The target is D,D-heptose 1,7-bisphosphate phosphatase from Bacillota.

Target sequence: MKVAFLDRDGTINLDYPDEKWKLIREPKMLEGSIEGMKFLLSKGYQIIILTNQYIIGDGIISIEQYYEFTNKLLECLKSNEIEILDIFFCPHSKSKNCDCCKPKTGMMKKVLEKYPEINLEKSFFLW

Starting minibinder: QYKGTLYVGKDAAKYIEEVKKKYPEFSNYPVGKEGDWYYVKIDPKKRKGLWKFLIYFLKLYFSQ

Backbone model:
């Protein structure tokens, strides 16, 4: 199985300054992201999202706000015939020094445990 | 901030250079290697350039 590992904010949807995320309830898609994700699927890639969400640990948004945004993103993707394989996220504040915040490998370890069939040599990622 | 960095394996790395060579708008994107990964840093200010580069790269590498 070959996978495109995609960042979320600034790759799939628009990004914002940290404090503005308090007001954002739904995604605005980045120009070209929907077309690009359809192209990946047409070439036999699965898509996995890997995202740092330190604003949860910093208290800027709640975990419930994160899931609300995520569900609206999945609805938008599904309405465009895009089904992603999975989403992995790191909710920890920057000061936590956790093992899962990119570029650390904790999320990728969990990915490989859940999907041992991934061929990393045929895969790529956007950081 | 290095958002929009594309990382690929060794066998795909030459297609990064082929896209940069064929399309002058991408020629100045920095490239490098980190461990077993080859990368290109795509200008984060030109977010439509991110997907444009990626699509051209995929057309060269994975459509063959």
């Amino acid at each position: 199985m070959k996978v495109a590992f995609l960042d979320r904010d600034g790759t799939i949807n628009l990004d914002y300054p940290d404090e503005k995320w308090k007001l954002i309830r739904e995604p605005k898609m980045l120009e070209g992201s929907i077309e690009g994700m359809k192209f990946l699927l047409s070439k036999g890639y699965q898509i996995i999202i890997l995202t740092n969400q330190y604003i949860i640990g910093d208290g800027i948004i709640s975990i419930e706000q994160y899931y609300e945004f995520t569900n609206k993103l999945l609805e938008c993707l599904k309405s465009n015939e895009i089904e992603i394989l999975d989403i992995f996220f790191c909710p920890h504040s920057k000061s936590k020094n956790c093992d899962c915040c990119k570029p650390k490998t904790g999320m990728m370890k969990k990915v490989l445990e859940k999907y041992p069939e991934i061929n990393l040599e045929k895969s790529f990622f956007l950081w | 901030q290095y958002k929009g960095t594309l990382y690929v394996g060794k066998d795909a790395a030459k297609y990064i250079e082929e896209v940069k060579k064929k399309y002058p708008e991408f020629s100045n994107y920095p490239v490098g290697k980190e461990g077993d990964w080859y990368y290109v840093k795509i200008d984060p200010k030109k977010r439509k350039g991110l997907w444009k580069f990626l699509i051209y790269f995929l057309k060269l590498y994975f459509s063959q």

Every structure and effect described here comes from a computer model's assessment of the interface, with nothing measured.

Round 1 tries Y7Q, and the prediction is essentially unchanged. On the binder's first strand, Y7 makes a backbone hydrogen bond with target F125 and rests against F125 and W127. Glutamine preserves the backbone bond and the F125 contact, and trades packing on W127 for a hydrogen bond. The starting design stays.

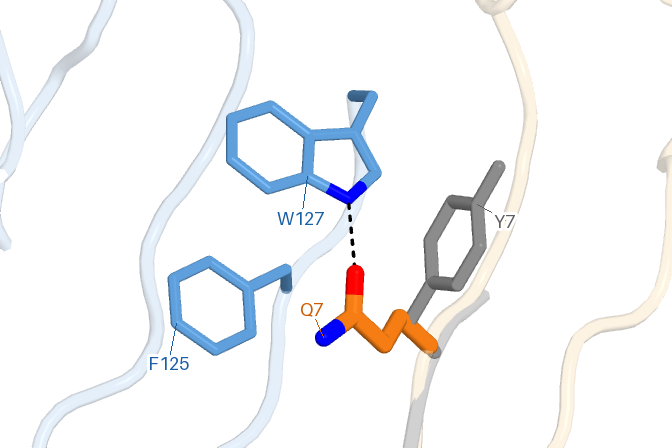
Y7Q beside target F125 and W127, with the old side chain gray, the new one orange and target residues blue. Here and below, any dashes link polar atoms that lie close in one sampled model; the text counts only contacts that most of the models share.

In round 2, W51Y comes out far behind in the prediction. From the binder's second helix, W51 touches target L6, T11, G32, S33, G36, M37 and L40, and hydrogen-bonds to the T11 backbone. Tyrosine retains that bond but loses L6, M37 and L40, suggesting that a single ring cannot reach the pocket's hydrophobic lining.

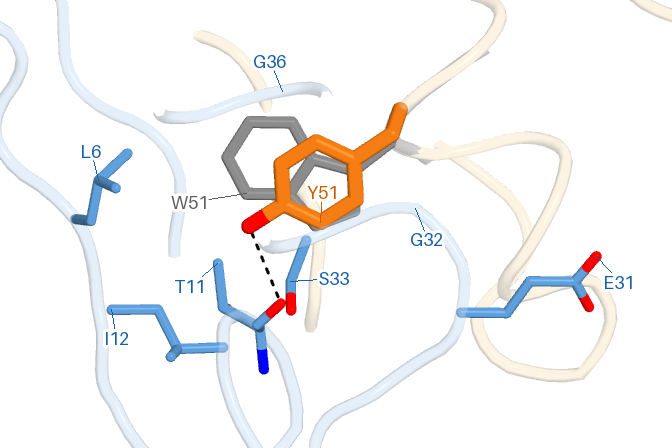
W51Y among target L6, T11, G32, S33 and G36.

With L6V+Y7K in round 3, the modelled interaction gets much weaker. Binder L6, on the first strand, lies against target F124 and L126, whereas the shorter valine reaches only L126. Lysine keeps the backbone pairing but gives up target W127. Either loss could contribute.

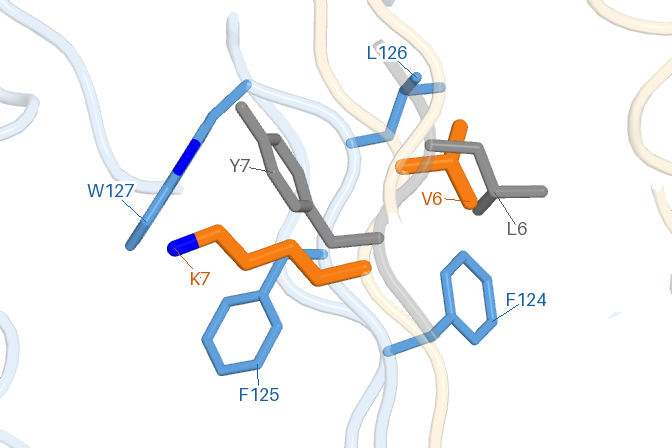
L6V+Y7K with target F124, F125, L126 and W127.

Round 4 tests L6A alone, which is computed to be strongly unfavorable. Alanine loses target F124 and only grazes F125 and L126. Binder L54 picks up L126, but apparently cannot replace the hydrophobic bulk removed from the strand.

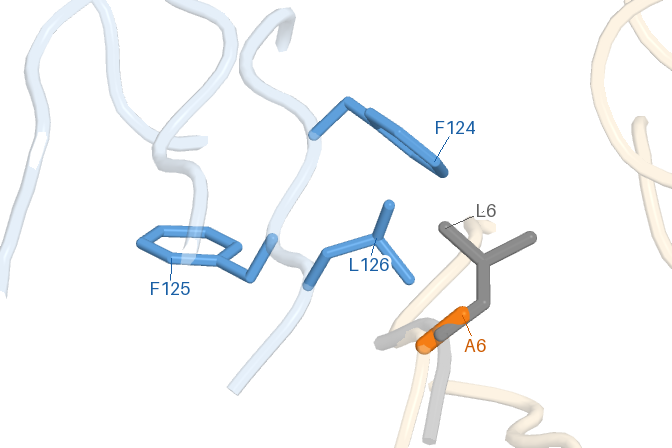
L6A facing target F124, F125 and L126.

W37F+K48Q+L54D, in round 5, underperforms badly in silico. Beforehand, W37 on the binder's third strand touches target F125, while K48 and L54 on the second helix brush E31 and rest on F124, respectively. The variant cannot be placed reliably, so its contacts are unknown. A charged aspartate facing F124 is a plausible problem, though untested alone.

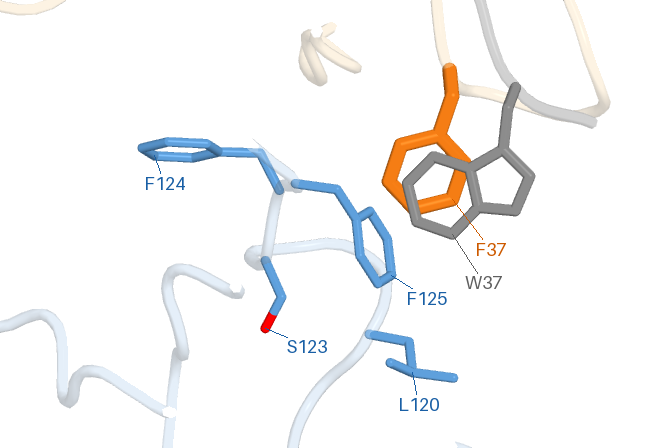
W37F near target L120, S123, F124 and F125.

Round 6 brings Y7F+G9P, which comes out ahead in the prediction and becomes the best design so far. Phenylalanine reproduces tyrosine's contacts with target F125 and W127. In the loop after the binder's first strand, G9 had no stable partner, while proline meets target E121. Proline also restricts backbone motion, which may steady the strand's end.

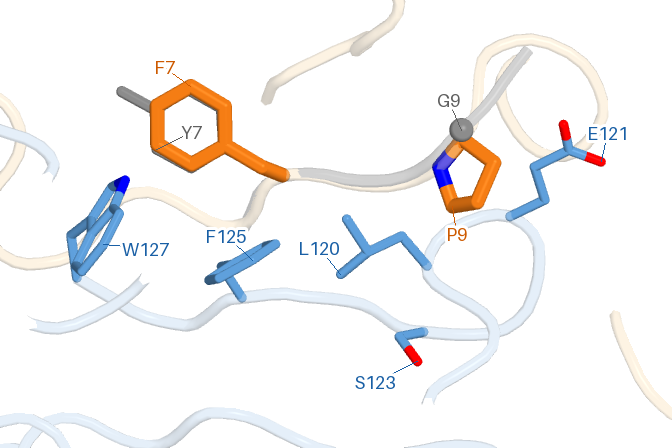
Y7F+G9P alongside target E121, F125 and W127.

Round 7 restores tyrosine with F7Y and makes no real computed difference. Both rings touch target F125 and W127, and the backbone bond persists. The hydroxyl therefore seems unimportant, pointing to G9P as the source of the previous gain. F7 stays.

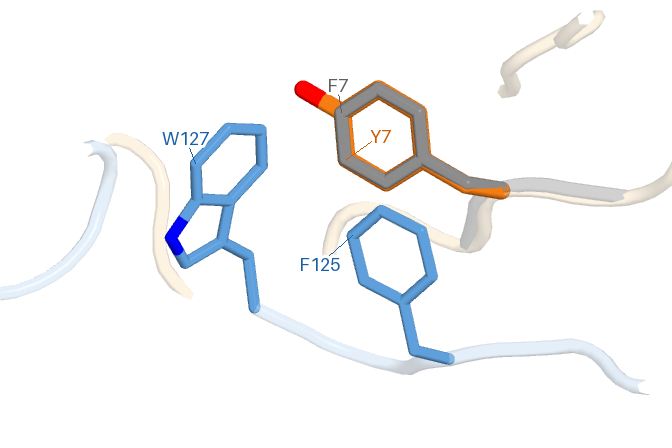
F7Y against target F125 and W127.

W51Y returns in round 8, now with F7 and P9 present, and the modelled interaction gets weaker. Tyrosine again keeps the bond to target T11 while losing L6, M37 and L40. A salt bridge appears between binder D11 and target K122, but seemingly does not make up for the less completely filled pocket.

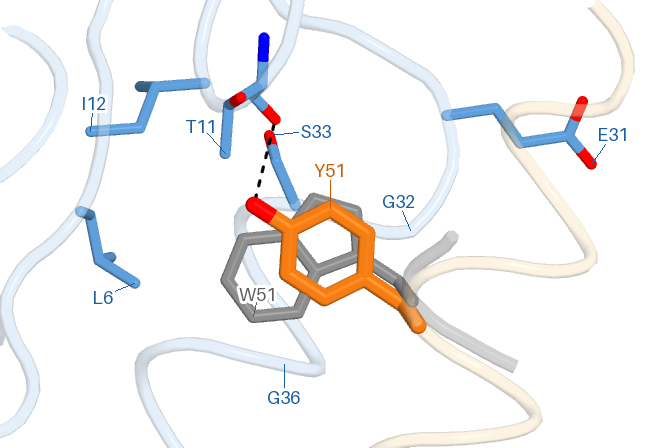
W51Y with target L6, T11, G32, S33 and G36.

In round 9, K3P+L50F+W51F falls far behind in the prediction. Proline in the binder's opening loop removes K3's salt bridge to target D7 and its hydrogen bond to the D9 backbone. On the second helix, F50 keeps target L126 but loses T11. F51 misses target L6, M37 and L40 and cannot donate a hydrogen bond to T11. These losses cannot be weighed separately.

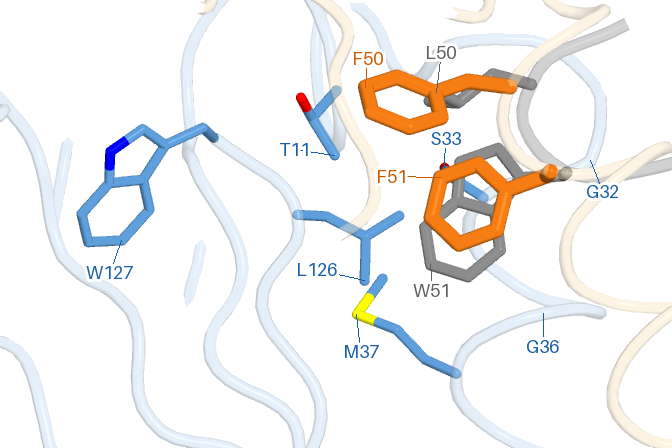
L50F and W51F near target T11, G32, G36 and L126.

Round 10, T5S+L6F+P9S, is computed to be unfavorable. S5 maintains the strand's backbone bond to target W127, and F6 touches F124 and L126 as leucine did. S9 still meets target E121 and adds a hydrogen bond to its backbone. The contacts offer no clear explanation, although losing proline's rigidity could matter.

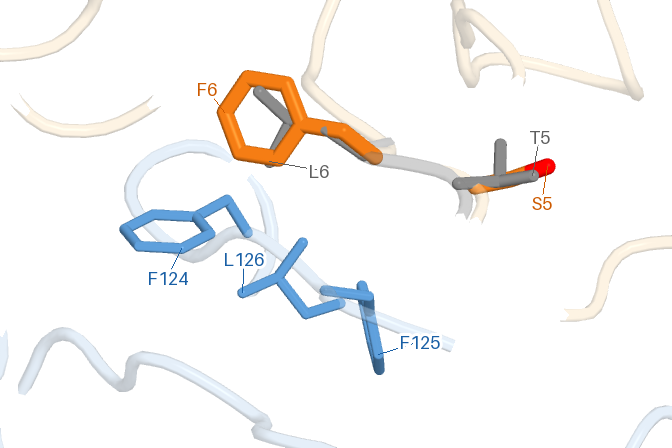
T5S and L6F beside target F124, F125 and L126.

L6A+V8L+I55L underperforms in silico in round 11. Alanine again largely withdraws from target F124 and L126. Further along the strand, L8 settles against F124, which valine only skimmed, while L55 on the second helix adds target E35 to G36 and F39. The setback is smaller than for L6A alone, perhaps because L8 partly covers the gap, though the parent designs differ too.

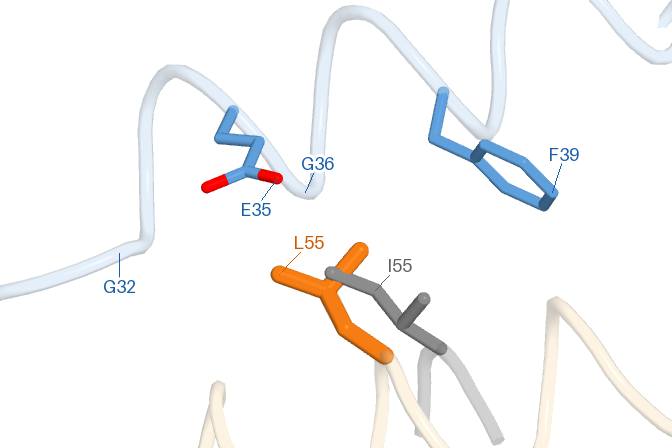
I55L next to target G32, E35, G36 and F39.

For L6W+Y61V in round 12, the modelled interaction gets far weaker. Tryptophan touches target L126 but loses F124, so a larger side chain need not give more contact; its shape may fit poorly here. Near the end of the binder's second helix, V61 also gives up tyrosine's faint contact with target Y45.

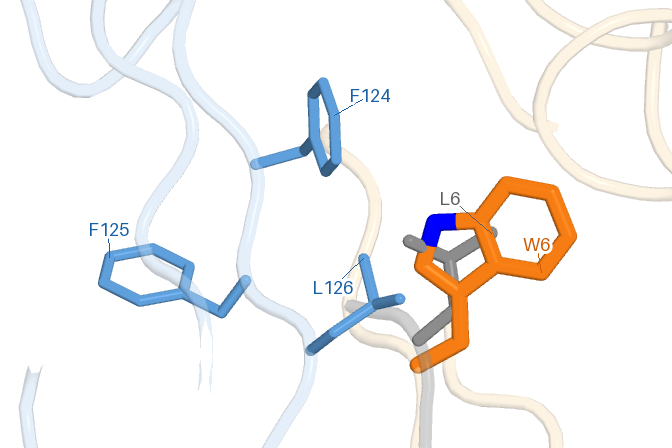
L6W with target F124, F125 and L126.

Round 13 combines V8Y+W51Q and comes out far behind, with no dependable predicted arrangement of the complex. Binder V8 had only grazed target F124, whereas W51 filled the pocket by L6, M37 and L40. Putting a smaller, polar glutamine there is a likely cause, but Y8 may share the blame.

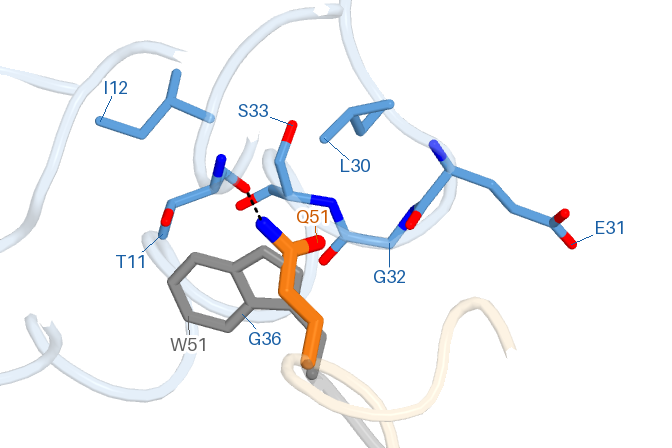
W51Q near target T11, G32, S33 and G36.

In round 14, L6F+L58I performs about the same in silico. F6 keeps target F124 and L126, suggesting that phenylalanine can stand in for leucine. On the second helix, I58 retains target F39, L40 and Y45 and adds K43 and F124. The extra contacts bring no net computed gain, and neither edit is kept.

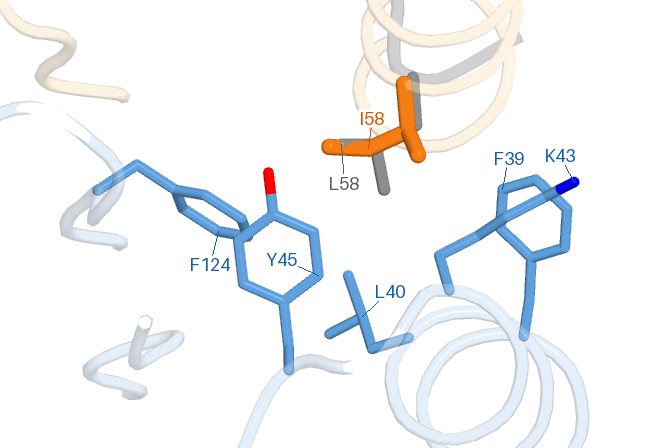
L58I among target F39, L40, K43, Y45 and F124.

V8R+L50M+K59E, in round 15, is computed to be highly unfavorable. M50 still touches target T11 and L126, and E59 still touches F39 despite its reversed charge. R8 trades a glancing contact with target F124 for equally faint ones with L120, E121 and S123. Binder F7 loses both its backbone bond to F125 and its contact with W127, so disturbed strand pairing may explain the drop.

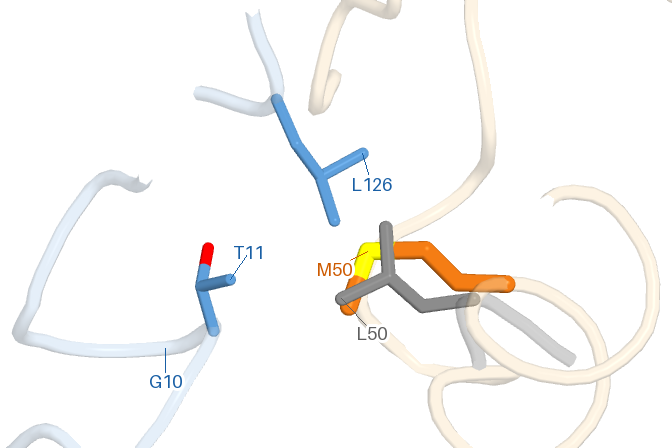
L50M beside target G10, T11 and L126.

Round 16 tries Y2S+W51N, which underperforms by a wide margin in silico. In the opening loop, S2 keeps target W127 but loses P103. N51 forms a hydrogen bond to the target E31 backbone and surrenders all of tryptophan's packing. Binder L6 and L54 also leave target F124, hinting that the neighboring hydrophobic contacts depend on a filled pocket.

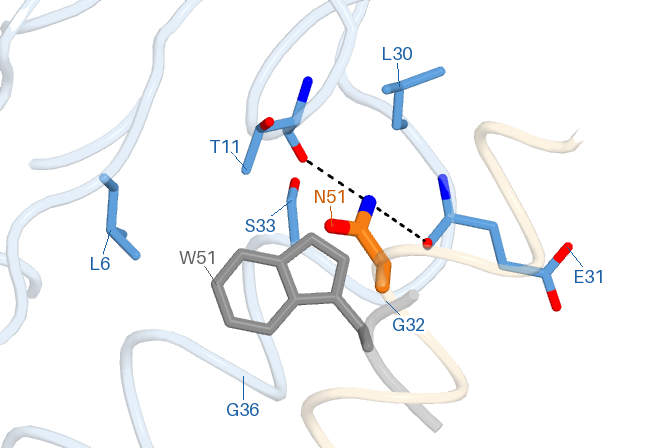
W51N with target L6, T11, E31, G32 and G36.

With A12M in round 17, the modelled interaction gets stronger, giving a new best design so far. On the binder's first helix, alanine had no consistent target contact, while the longer methionine just reaches Y45 and S123. Binder L58 also exchanges target L40 for F124. The direct contacts are light, so the benefit may partly reflect an adjustment of nearby packing.

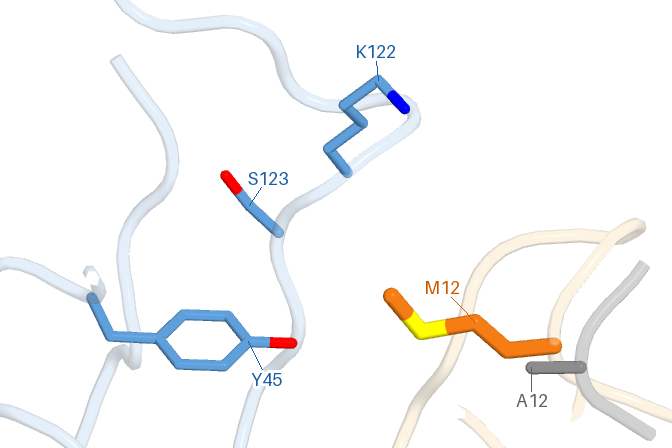
A12M near target Y45, K122 and S123.

In round 18, T5S+D11N+F62L outperforms the best design so far in silico, and all three edits are kept. S5 preserves the backbone bond to target W127. On the first helix, N11 hydrogen-bonds to the backbone of target E121, which aspartate only brushed; removing a negative charge near that glutamate may help. At the second helix's end, L62 keeps target K43 but releases Y45. Binder L54 gains target L40 and L126. No edit can be credited individually.

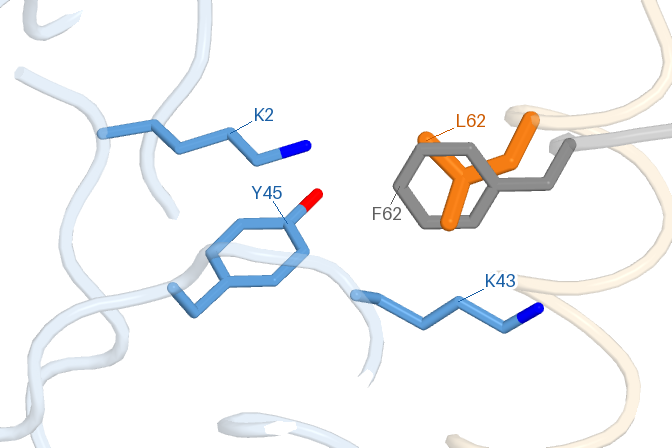
F62L beside target K2, K43 and Y45.

Round 19 tests L54Y+L62I, and it comes out far behind in the prediction. Binder L54 sits among target L40, F124 and L126, but tyrosine keeps only L126. I62 touches target K43 just as leucine did. The likelier culprit is therefore Y54, whose rigid ring and polar hydroxyl may suit this hydrophobic space poorly.

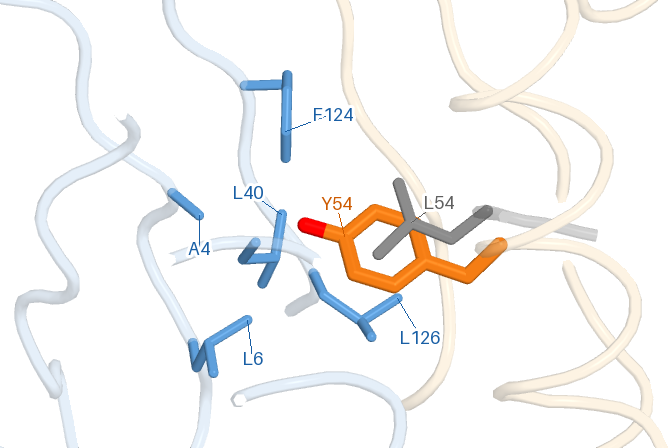
L54Y among target L6, L40, F124 and L126.

The best design overall is the one from round 18, carrying T5S+Y7F+G9P+D11N+A12M+F62L. It comes out far ahead of the start in the prediction, with a confidently modelled interface.

Final sequence: QYKGSLFVPKNMAKYIEEVKKKYPEFSNYPVGKEGDWYYVKIDPKKRKGLWKFLIYFLKLYLSQ

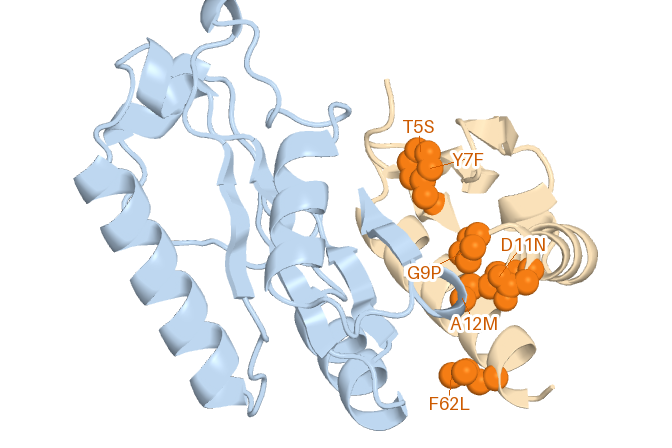
The final complex, with the target pale blue, the binder pale orange and side chains that differ from the start as orange spheres.

The predictions favor a binder that pairs a strand with target F125 and W127 and lays a helix over the adjacent hydrophobic surface. On the strand, binder positions 4, 5 and 7 supply backbone hydrogen bonds, and position 7 accepts tyrosine, phenylalanine or glutamine. Position 6 does best with leucine, or possibly phenylalanine, spanning target F124 and L126. On the helix, position 51 calls for tryptophan, which both bonds to the target T11 backbone and reaches L6, M37 and L40. Binder L54 adds packing on target L40, F124 and L126, with L50, I55 and L58 extending the hydrophobic face.

At the edges, the predictions favor proline at binder position 9 beside target E121 and methionine at 12, which ends up against target K122. N11 belongs to a favorable combination, and binder K3 and R47 provide polar links to the target loop from D7 to T11. They argue against replacing W51 with anything smaller, shrinking binder L6 or disturbing the strand pairing. Tryptophan at 6 and aspartate or tyrosine at 54 also look best avoided, although each was tested only alongside other edits.